# Thiamine biosynthesis protein (Eustigmatophyceae): nanobody mutants at the CDR2 site

The target is a thiamine biosynthesis protein from Eustigmatophyceae; the sequence may be one domain of it. The binder is a nanobody of 114 residues. Both chains are numbered sequentially, so the nanobody positions do not follow an antibody scheme.

Target sequence: MKKKIYTNSGTWILINGEVYITNYTINLDQLFEFFNINKSLLITEYNQVILKPLLCSKTFLGSFDRIEFVTIVGGG

Starting nanobody: DVQLQESGGGLVQAGGSLRLSCAASGSLSSQYEMGWWRQAPGKEREFVARIYRGALIHLADSVKGRFTISIDSAENTLALQMNRLKPEDTAVYYCFASNGNDYWGQGTQVTVSS

Computed backbone of the complex, before any changes:
Amino acid sequence: MKKKIYTNSGTWILINGEVYITNYTINLDQLFEFFNINKSLLITEYNQVILKPLLCSKTFLGSFDRIEFVTIVGGG
Amino acid sequence: DVQLQESGGGLVQAGGSLRLSCAASGSLSSQYEMGWWRQAPGKEREFVARIYRGALIHLADSVKGRFTISIDSAENTLALQMNRLKPEDTAVYYCFASNGNDYWGQGTQVTVSS
């Protein structure tokens, strides 16, 4: 019998200034998967530090972590 | 295709609680996003709550601290627990799911009386 999962009491993280909540241990690669976006097309700041894409799978999110995704918009 | 059917709406006094359920015809675990939107008479449909891949929750500011969203994978349902209801929460509530294509339920009426 699977338990019901209530997720509003979990870890609070800020993504682009908005509060998101999870009861799971998640890393930055999972955030890109959740949003279905290509991490190579973004600049990722983790707690005000620019993070190389290679490090996203090793960067786990904790309470009140701040993540900023900045879209790379290029001219030709 | 996924079909969604809401239930649990009704009339409740301010300060009360309701629990909405949304039954799905397909696996909820295959959806990138699931959630609840609402539409009051004469207003545009507005975001209430969403959960990404069963793990990451986003709530509208107006419902934070009062509403809880959850998934029951055994029953293949999405739920919205609504506490401390206000007359301003009166609306038709729609279940929503997306896997690249968007799917909507038919809606359930929630009426909060003063």

All structures and binding outcomes on this page are computed, not measured, and whether any of these designs really binds is unknown.

In the starting model, the nanobody's CDR2 loop does most of the work. It lies against a target strand (Y20, I21, T22) and a helix carrying L31, E33, F34 and F35. Binder Y52 and L56 pack on the aromatic residues, R53 forms a salt bridge with E33, and A55 and I57 make backbone hydrogen bonds to T22 and I21. H58 hydrogen-bonds to E18. Framework residues T68 and S70 touch Y6.

Each mutant is compared with the reference, the best design so far. A mutant that ranks higher becomes the new reference; otherwise its edits are dropped.

## R to Q at position 53, I to T at position 57

This CDR2 double mutant is less likely to bind, by the model. In the reference, R53 pairs with target E33 and packs on F34, while I57 packs on I21 and shares a backbone-to-backbone hydrogen bond with it. Neither Q53 nor T57 is placed with confidence. Glutamine has no charge to offer E33, and threonine is more polar than isoleucine; either could contribute, and the pair cannot separate them.

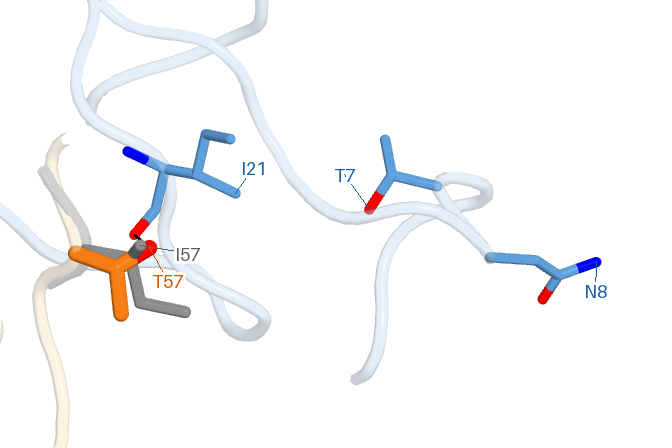
Close-up of I to T at position 57, old side chain gray and new one orange, with target residues T7, N8 and I21 in blue. These views use one predicted model apiece and draw its polar contacts as dashes; a bond that most other predictions lack is treated as absent in the text.

## I to V at position 51, L to M at position 56

This mutant ranks lower than the reference. I51 has no steady contact with the target, whereas L56 sits among Y20, L31, F34 and F35. M56 loses its dependable placement there. Methionine is also hydrophobic, so polarity is no explanation; its more flexible side chain may fit less well, but the edit at 51 clouds the reading.

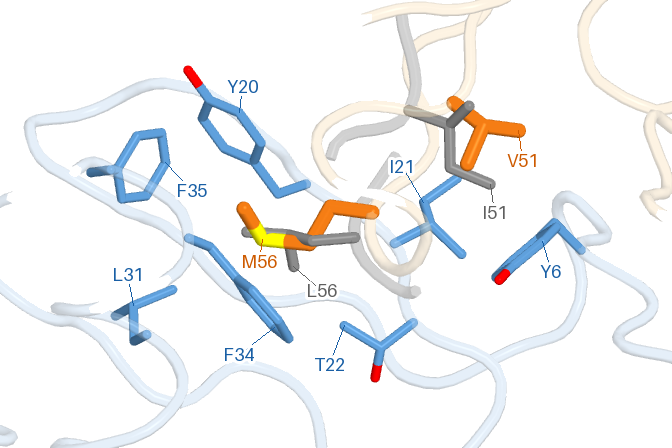
Close-up of I to V at position 51 and L to M at position 56, with target residues Y20, L31, F34 and F35 among those drawn.

## I to S at position 57

On its own, this edit makes the nanobody less likely to bind, by the model. The reference isoleucine covers target I21 and bonds to it through the backbone; the model gives no trustworthy position for S57. Serine is small and polar, so it probably offers I21 too little hydrophobic surface.

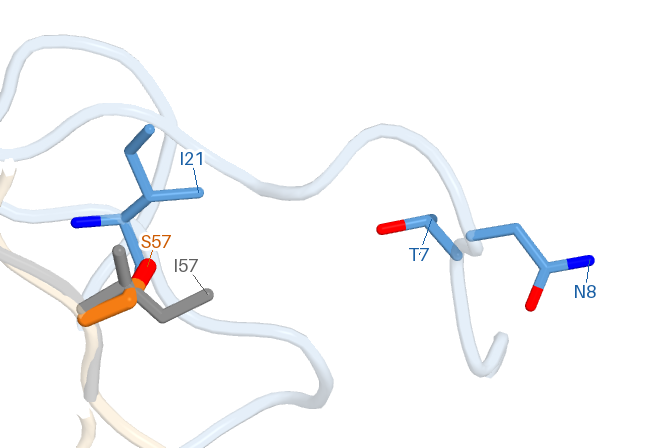
Close-up of I to S at position 57, with target residues T7, N8 and I21 drawn.

## L to H at position 56

The histidine mutant ranks lower. L56 is in a greasy part of the site, against Y20, L31, F34 and F35, and H56 cannot be modelled there reliably. A likely reason is polarity: histidine brings ring nitrogens to a place where leucine offers only hydrocarbon.

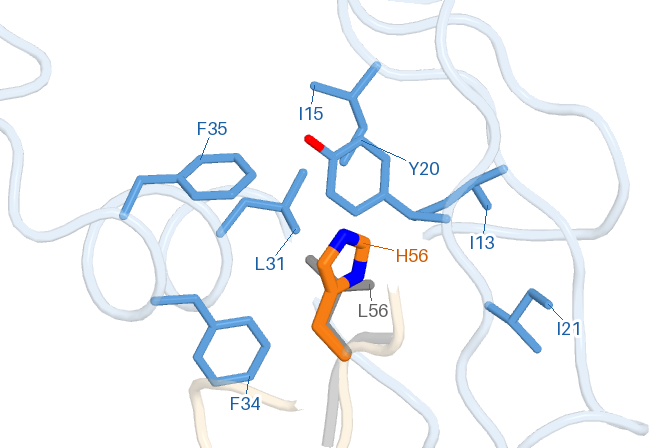
Close-up of L to H at position 56, the mutant laid onto the earlier design's pose, with target residues Y20, L31, F34 and F35 among those drawn.

## I to P at position 57

This mutant, too, is less likely to bind, by the model. The reference residue combines side-chain packing on I21 with a backbone hydrogen bond to the same residue, and P57 has no reliable pose to replace either. Proline lacks a backbone N–H and has a restricted backbone, which may suit this strand-like contact poorly.

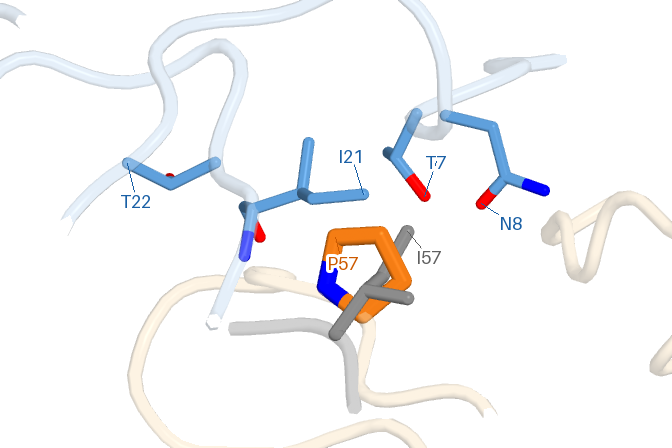
Close-up of I to P at position 57, the mutant laid onto the earlier design's pose, with target residues T7, N8, I21 and T22 drawn.

## Y to N at position 52, A to Y at position 55

The double mutant ranks lower than the reference. Y52 lies on target Y20, F34 and F35; A55 packs on Y24 and F34 and bonds to T22 through its backbone. Both replacements are uncertain in the model. Asparagine gives up an aromatic ring and tyrosine adds a bulky one, but the combined result cannot say which matters more.

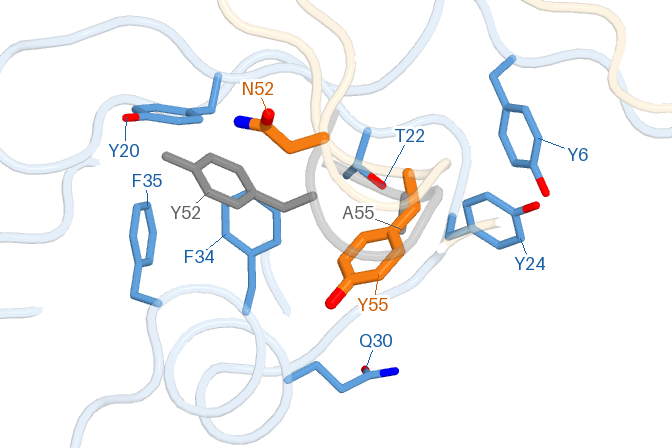
Close-up of Y to N at position 52 and A to Y at position 55, with target residues Y20, T22, Y24, F34 and F35 among those drawn.

## Y to Q at position 32

This CDR1 mutant is more likely to bind, by the model, and becomes the reference. Y32 makes only light contact with target F34 and N36. The side chain of Q32 instead hydrogen-bonds to the backbone of E33 and F34. Glutamine's amide is well suited to such bonds, which probably accounts for the gain.

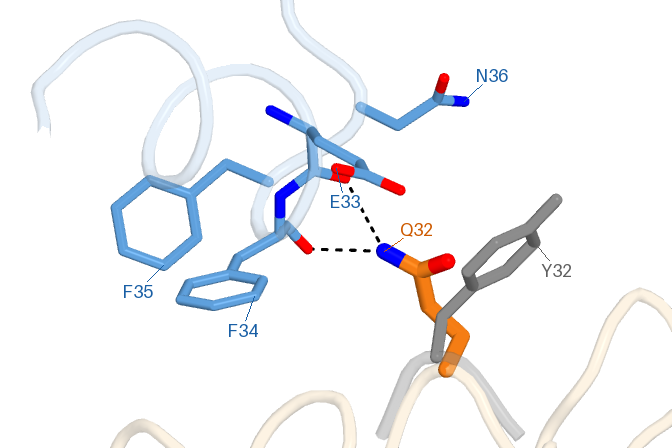
Close-up of Y to Q at position 32, with target residues E33, F34, F35 and N36 drawn.

## L to S at position 56

Compared with the reference that now carries Q32, this mutant is far less likely to bind, by the model. L56 packs on Y20, F34 and F35, and S56 has no dependable position against them. Serine is both shorter and more polar than leucine, so the hydrophobic contact is probably lost.

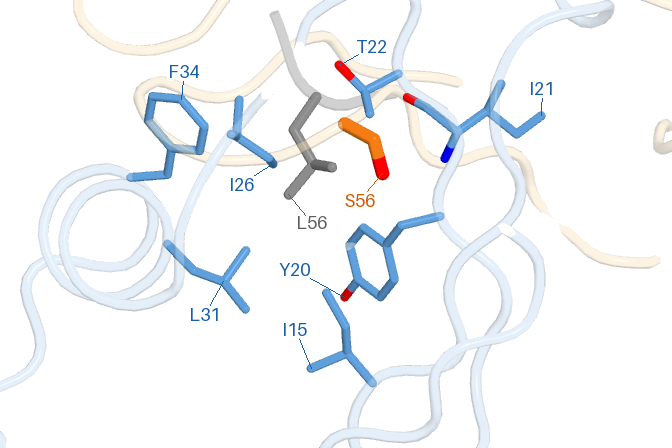
Close-up of L to S at position 56, the mutant laid onto the earlier design's pose, with target residues Y20, I21, L31 and F34 among those drawn.

## N to G at position 101

This CDR3 mutant ranks level with the reference, which stays in place. Neither N101 nor G101 has a steady contact with the target. Removing a side chain that does no visible work at the interface would be expected to change little.

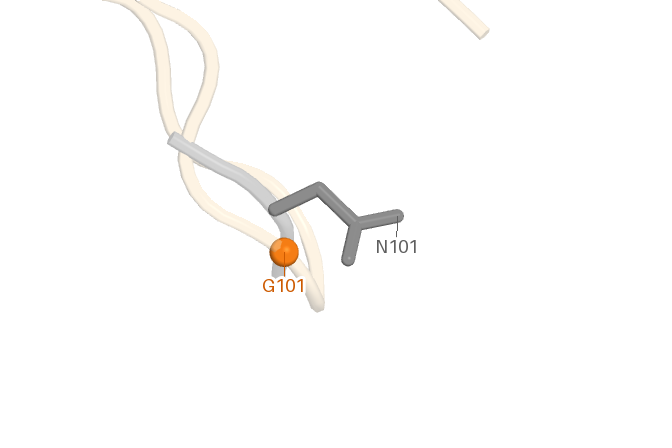
Close-up of N to G at position 101, where no target residue is close enough to be drawn.

## A to L at position 55, S to H at position 98

The double mutant ranks higher and becomes the reference. L55 keeps the backbone hydrogen bond to T22 and the packing on Y24 and F34 that A55 already has. Leucine's larger hydrophobic side chain may strengthen that packing. Position 98, in CDR3, has no steady target contact before or after, but its share in the gain is untested.

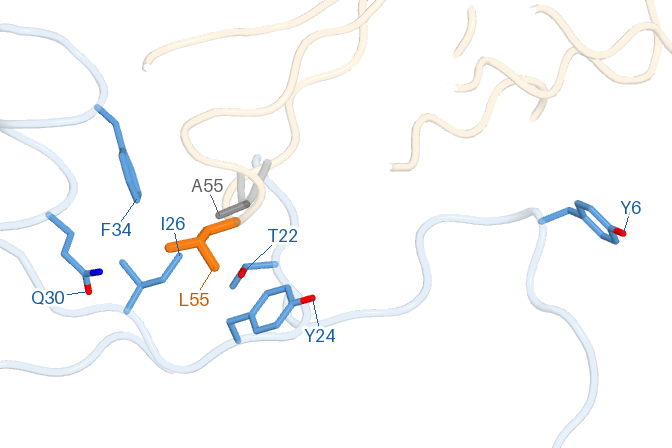
Close-up of A to L at position 55, with target residues T22, Y24, I26 and F34 among those drawn.

## Y to Q at position 52, L to R at position 59

This mutant is far less likely to bind, by the model. Y52 packs on F34 and F35 in the reference, while L59 only grazes N8 and I21. Neither new residue is confidently posed. The loss of an aromatic ring beside two phenylalanines is a plausible cause, though the added charge at 59 may also hurt.

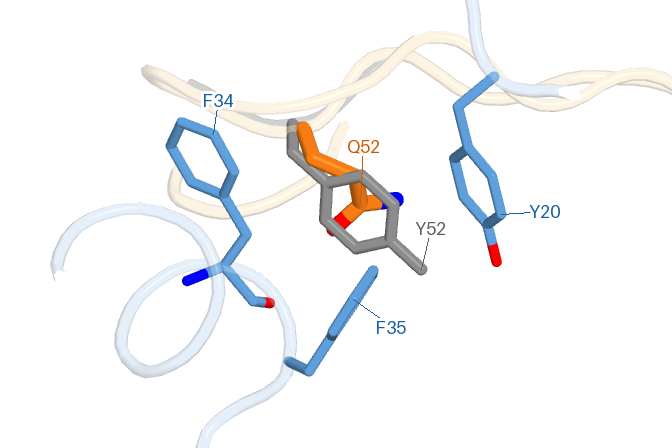
Close-up of Y to Q at position 52, the mutant laid onto the earlier design's pose, with target residues Y20, F34 and F35 drawn.

## R to K at position 53, L to A at position 56

The pair ranks far lower. Lysine keeps the positive charge that R53 uses with E33, yet K53 is not reliably placed, and nor is A56. Alanine is much smaller than leucine and probably leaves Y20, F34 and F35 poorly covered. The result does not show whether lysine alone would be tolerated.

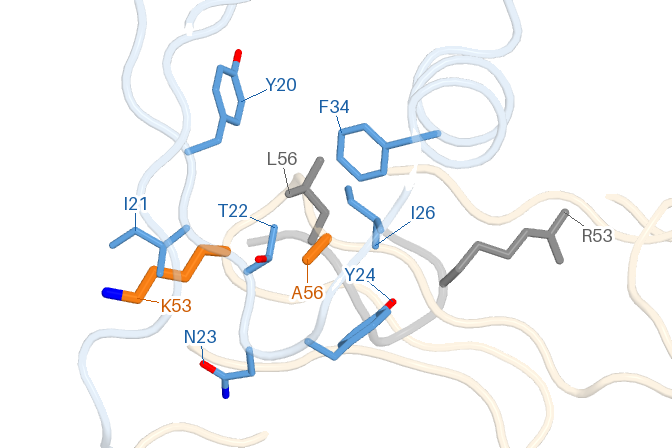
Close-up of R to K at position 53 and L to A at position 56, with target residues Y20, I21, T22 and F34 among those drawn.

## L to F at position 55, I to K at position 57

This mutant is far less likely to bind, by the model, although both edited residues keep their listed contacts: F55 with T22, Y24 and F34, and K57 with I21. L56 even gains packing on T22, while H58 loses its hydrogen bond to E18. That loss, or lysine's charge beside I21, may matter, but the contacts do not fully explain so large a drop.

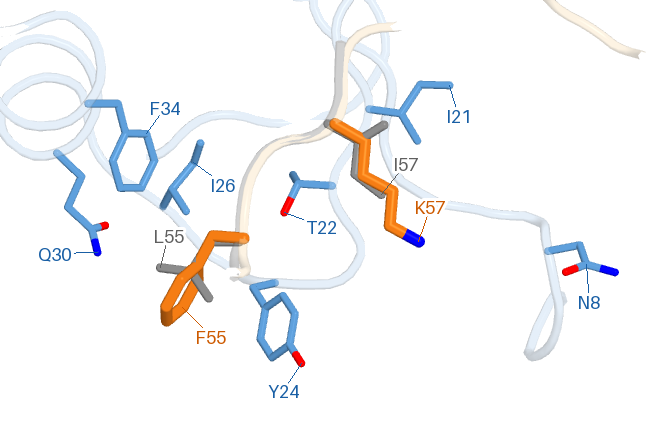
Close-up of L to F at position 55 and I to K at position 57, with target residues I21, T22, Y24 and F34 among those drawn.

## R to H at position 53, G to W at position 54

The double mutant ranks far lower. H53 still packs on F34 but no longer has the salt bridge with E33, and W54 touches Y24 as lightly as G54 did. Elsewhere, Q32 loses its bond to the F34 backbone, while I57 gains packing on T7 and H58 a hydrogen bond to Y20. Losing the charge pair may weigh most, but the bulky tryptophan cannot be ruled out.

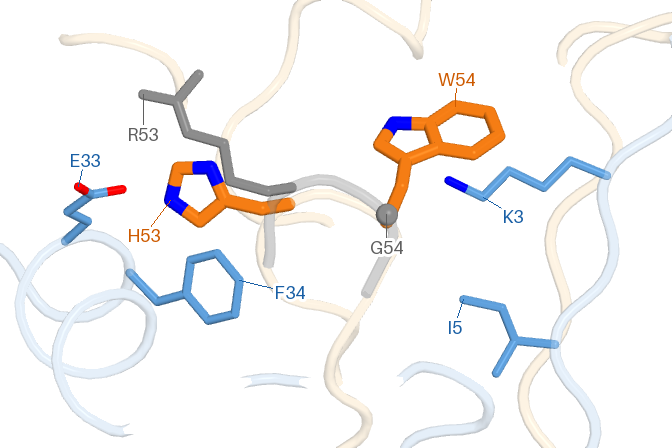
Close-up of R to H at position 53 and G to W at position 54, with target residues K3, I5, E33 and F34 drawn.

## L to Y at position 55, H to A at position 58

This pair is far less likely to bind, by the model. L55 packs on Y24 and F34 and bonds to T22 through its backbone; H58 packs on Y20 and hydrogen-bonds to E18. Confidence is lost at both positions. Alanine cannot make the side-chain bond to E18, which may be part of the cost, alongside whatever tyrosine does at 55.

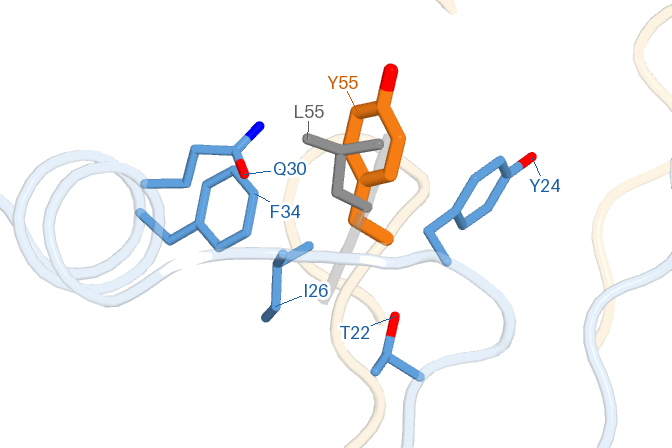
Close-up of L to Y at position 55, with target residues T22, Y24, I26, Q30 and F34 drawn.

## M to V at position 34, L to V at position 55

The double mutant ranks higher and becomes the reference. V55 retains the backbone bond to T22 and the packing on Y24 and F34. Position 34, in CDR1, has no steady target contact with either residue. The listed contacts therefore do not explain the gain, and the two edits cannot be separated.

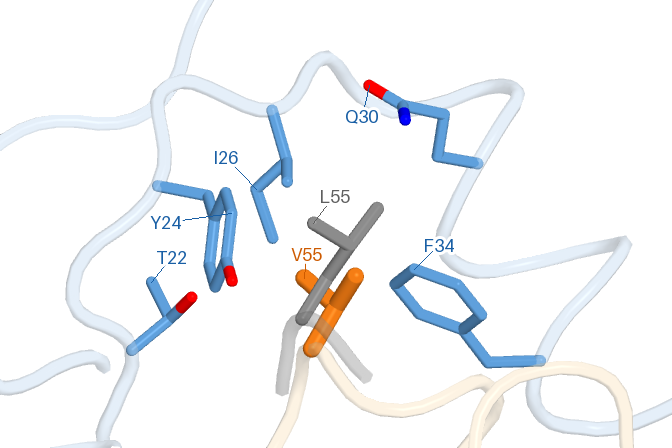
Close-up of L to V at position 55, with target residues T22, Y24, I26, Q30 and F34 drawn.

## Y to M at position 52, I to L at position 57

This mutant ranks far lower, even though both new residues are hydrophobic. M52 keeps F35 but loses F34. L57 keeps the backbone bond to I21 but packs on Y6 rather than on T7 and I21. Q32 also loses its bond to the F34 backbone. The shape of the side chains, not just their greasiness, seems to matter here.

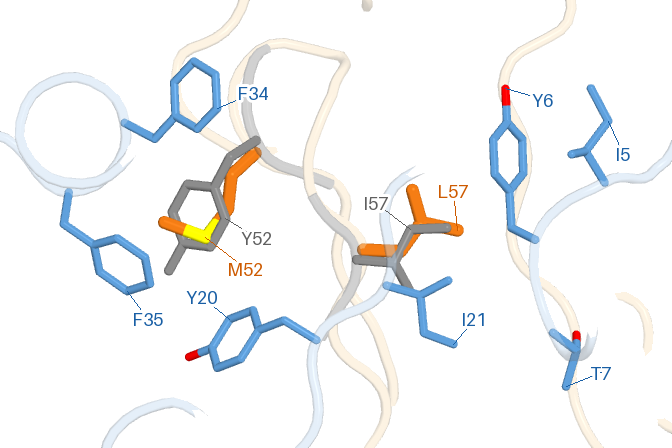
Close-up of Y to M at position 52 and I to L at position 57, with target residues T7, I21, F34 and F35 among those drawn.

## Y to E at position 52, G to N at position 54

The double mutant is far less likely to bind, by the model. Y52 packs on F34 and F35, and G54 lightly touches I5 and Y24; neither E52 nor N54 settles into a reliable pose. Putting a negative charge in place of an aromatic ring beside two phenylalanines is a probable reason, with the edit at 54 as a possible second.

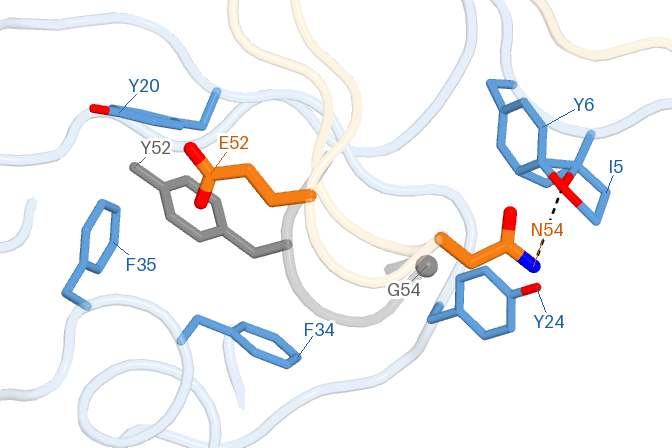
Close-up of Y to E at position 52 and G to N at position 54, with target residues I5, Y24, F34 and F35 among those drawn.

## S to T at position 29

This CDR1 mutant ranks about the same, so the reference keeps S29. T29 packs on target Y6, where S29 has no steady contact. Nearby framework residues also gain contacts: F67 with N8, I71 with Y6 and D72 with K3. These additions do not translate into a better prediction, and the contacts do not say why.

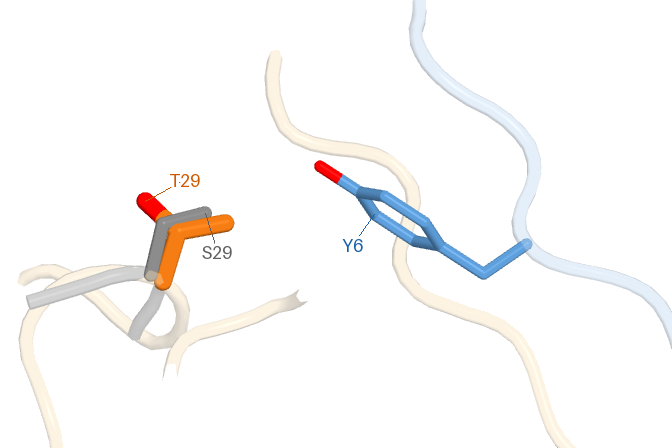
Close-up of S to T at position 29, with target residue Y6 drawn.

## The best design

The best design is the reference that carries Q32, V34, V55 and H98. It is far more likely to bind than the starting nanobody, by the model.

Best nanobody: DVQLQESGGGLVQAGGSLRLSCAASGSLSSQQEVGWWRQAPGKEREFVARIYRGVLIHLADSVKGRFTISIDSAENTLALQMNRLKPEDTAVYYCFAHNGNDYWGQGTQVTVSS

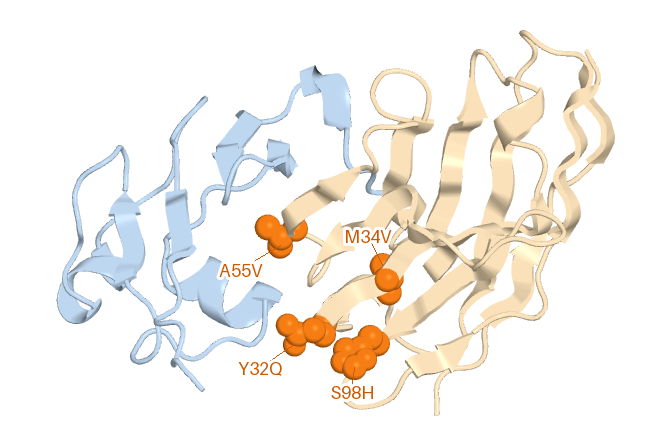
The whole complex of the best design, target pale blue and binder pale orange, with the side chains that differ from the start as orange spheres.

## What this target wants from a binder

The predictions favor a CDR2 loop that is mostly hydrophobic and closely matched to the target's strand and helix. Position 56 wants leucine against Y20, F34 and F35: histidine and serine each rank lower alone, and methionine and alanine do so in pairs. Position 57 wants isoleucine, which packs on T7 and I21 and shares a backbone bond with I21. Serine and proline fail there alone in the model, while threonine, lysine and leucine rank lower alongside other edits.

Position 52 appears to want tyrosine's aromatic ring beside F34 and F35. Asparagine, glutamine, methionine and glutamate all rank lower, though never as single edits. Position 55 seems to suit a mid-sized aliphatic side chain near Y24 and F34: leucine and then valine appear in mutants that rank higher, while those with tyrosine or phenylalanine rank lower. Each of these comes with a partner edit, so the preference is tentative.

Arginine is the safest choice at 53. Mutants with glutamine, lysine or histidine rank lower, always in pairs, but the best design's confident contacts include R53 packing on F34 and not the salt bridge with E33. Glutamine at 32 is the clearest single gain, its side chain bonding to the backbone of the target helix.

What to avoid, on these predictions, is polar or shortened side chains at 56 and changes to isoleucine at 57. Bulk at 54 and the loss of histidine at 58 are also suspect, though neither is tested alone. Binder R19 lies close to target K4, a like-charge pair that more positive charge nearby could worsen. Positions 29 and 101 tolerate the edits tried but offer no predicted gain.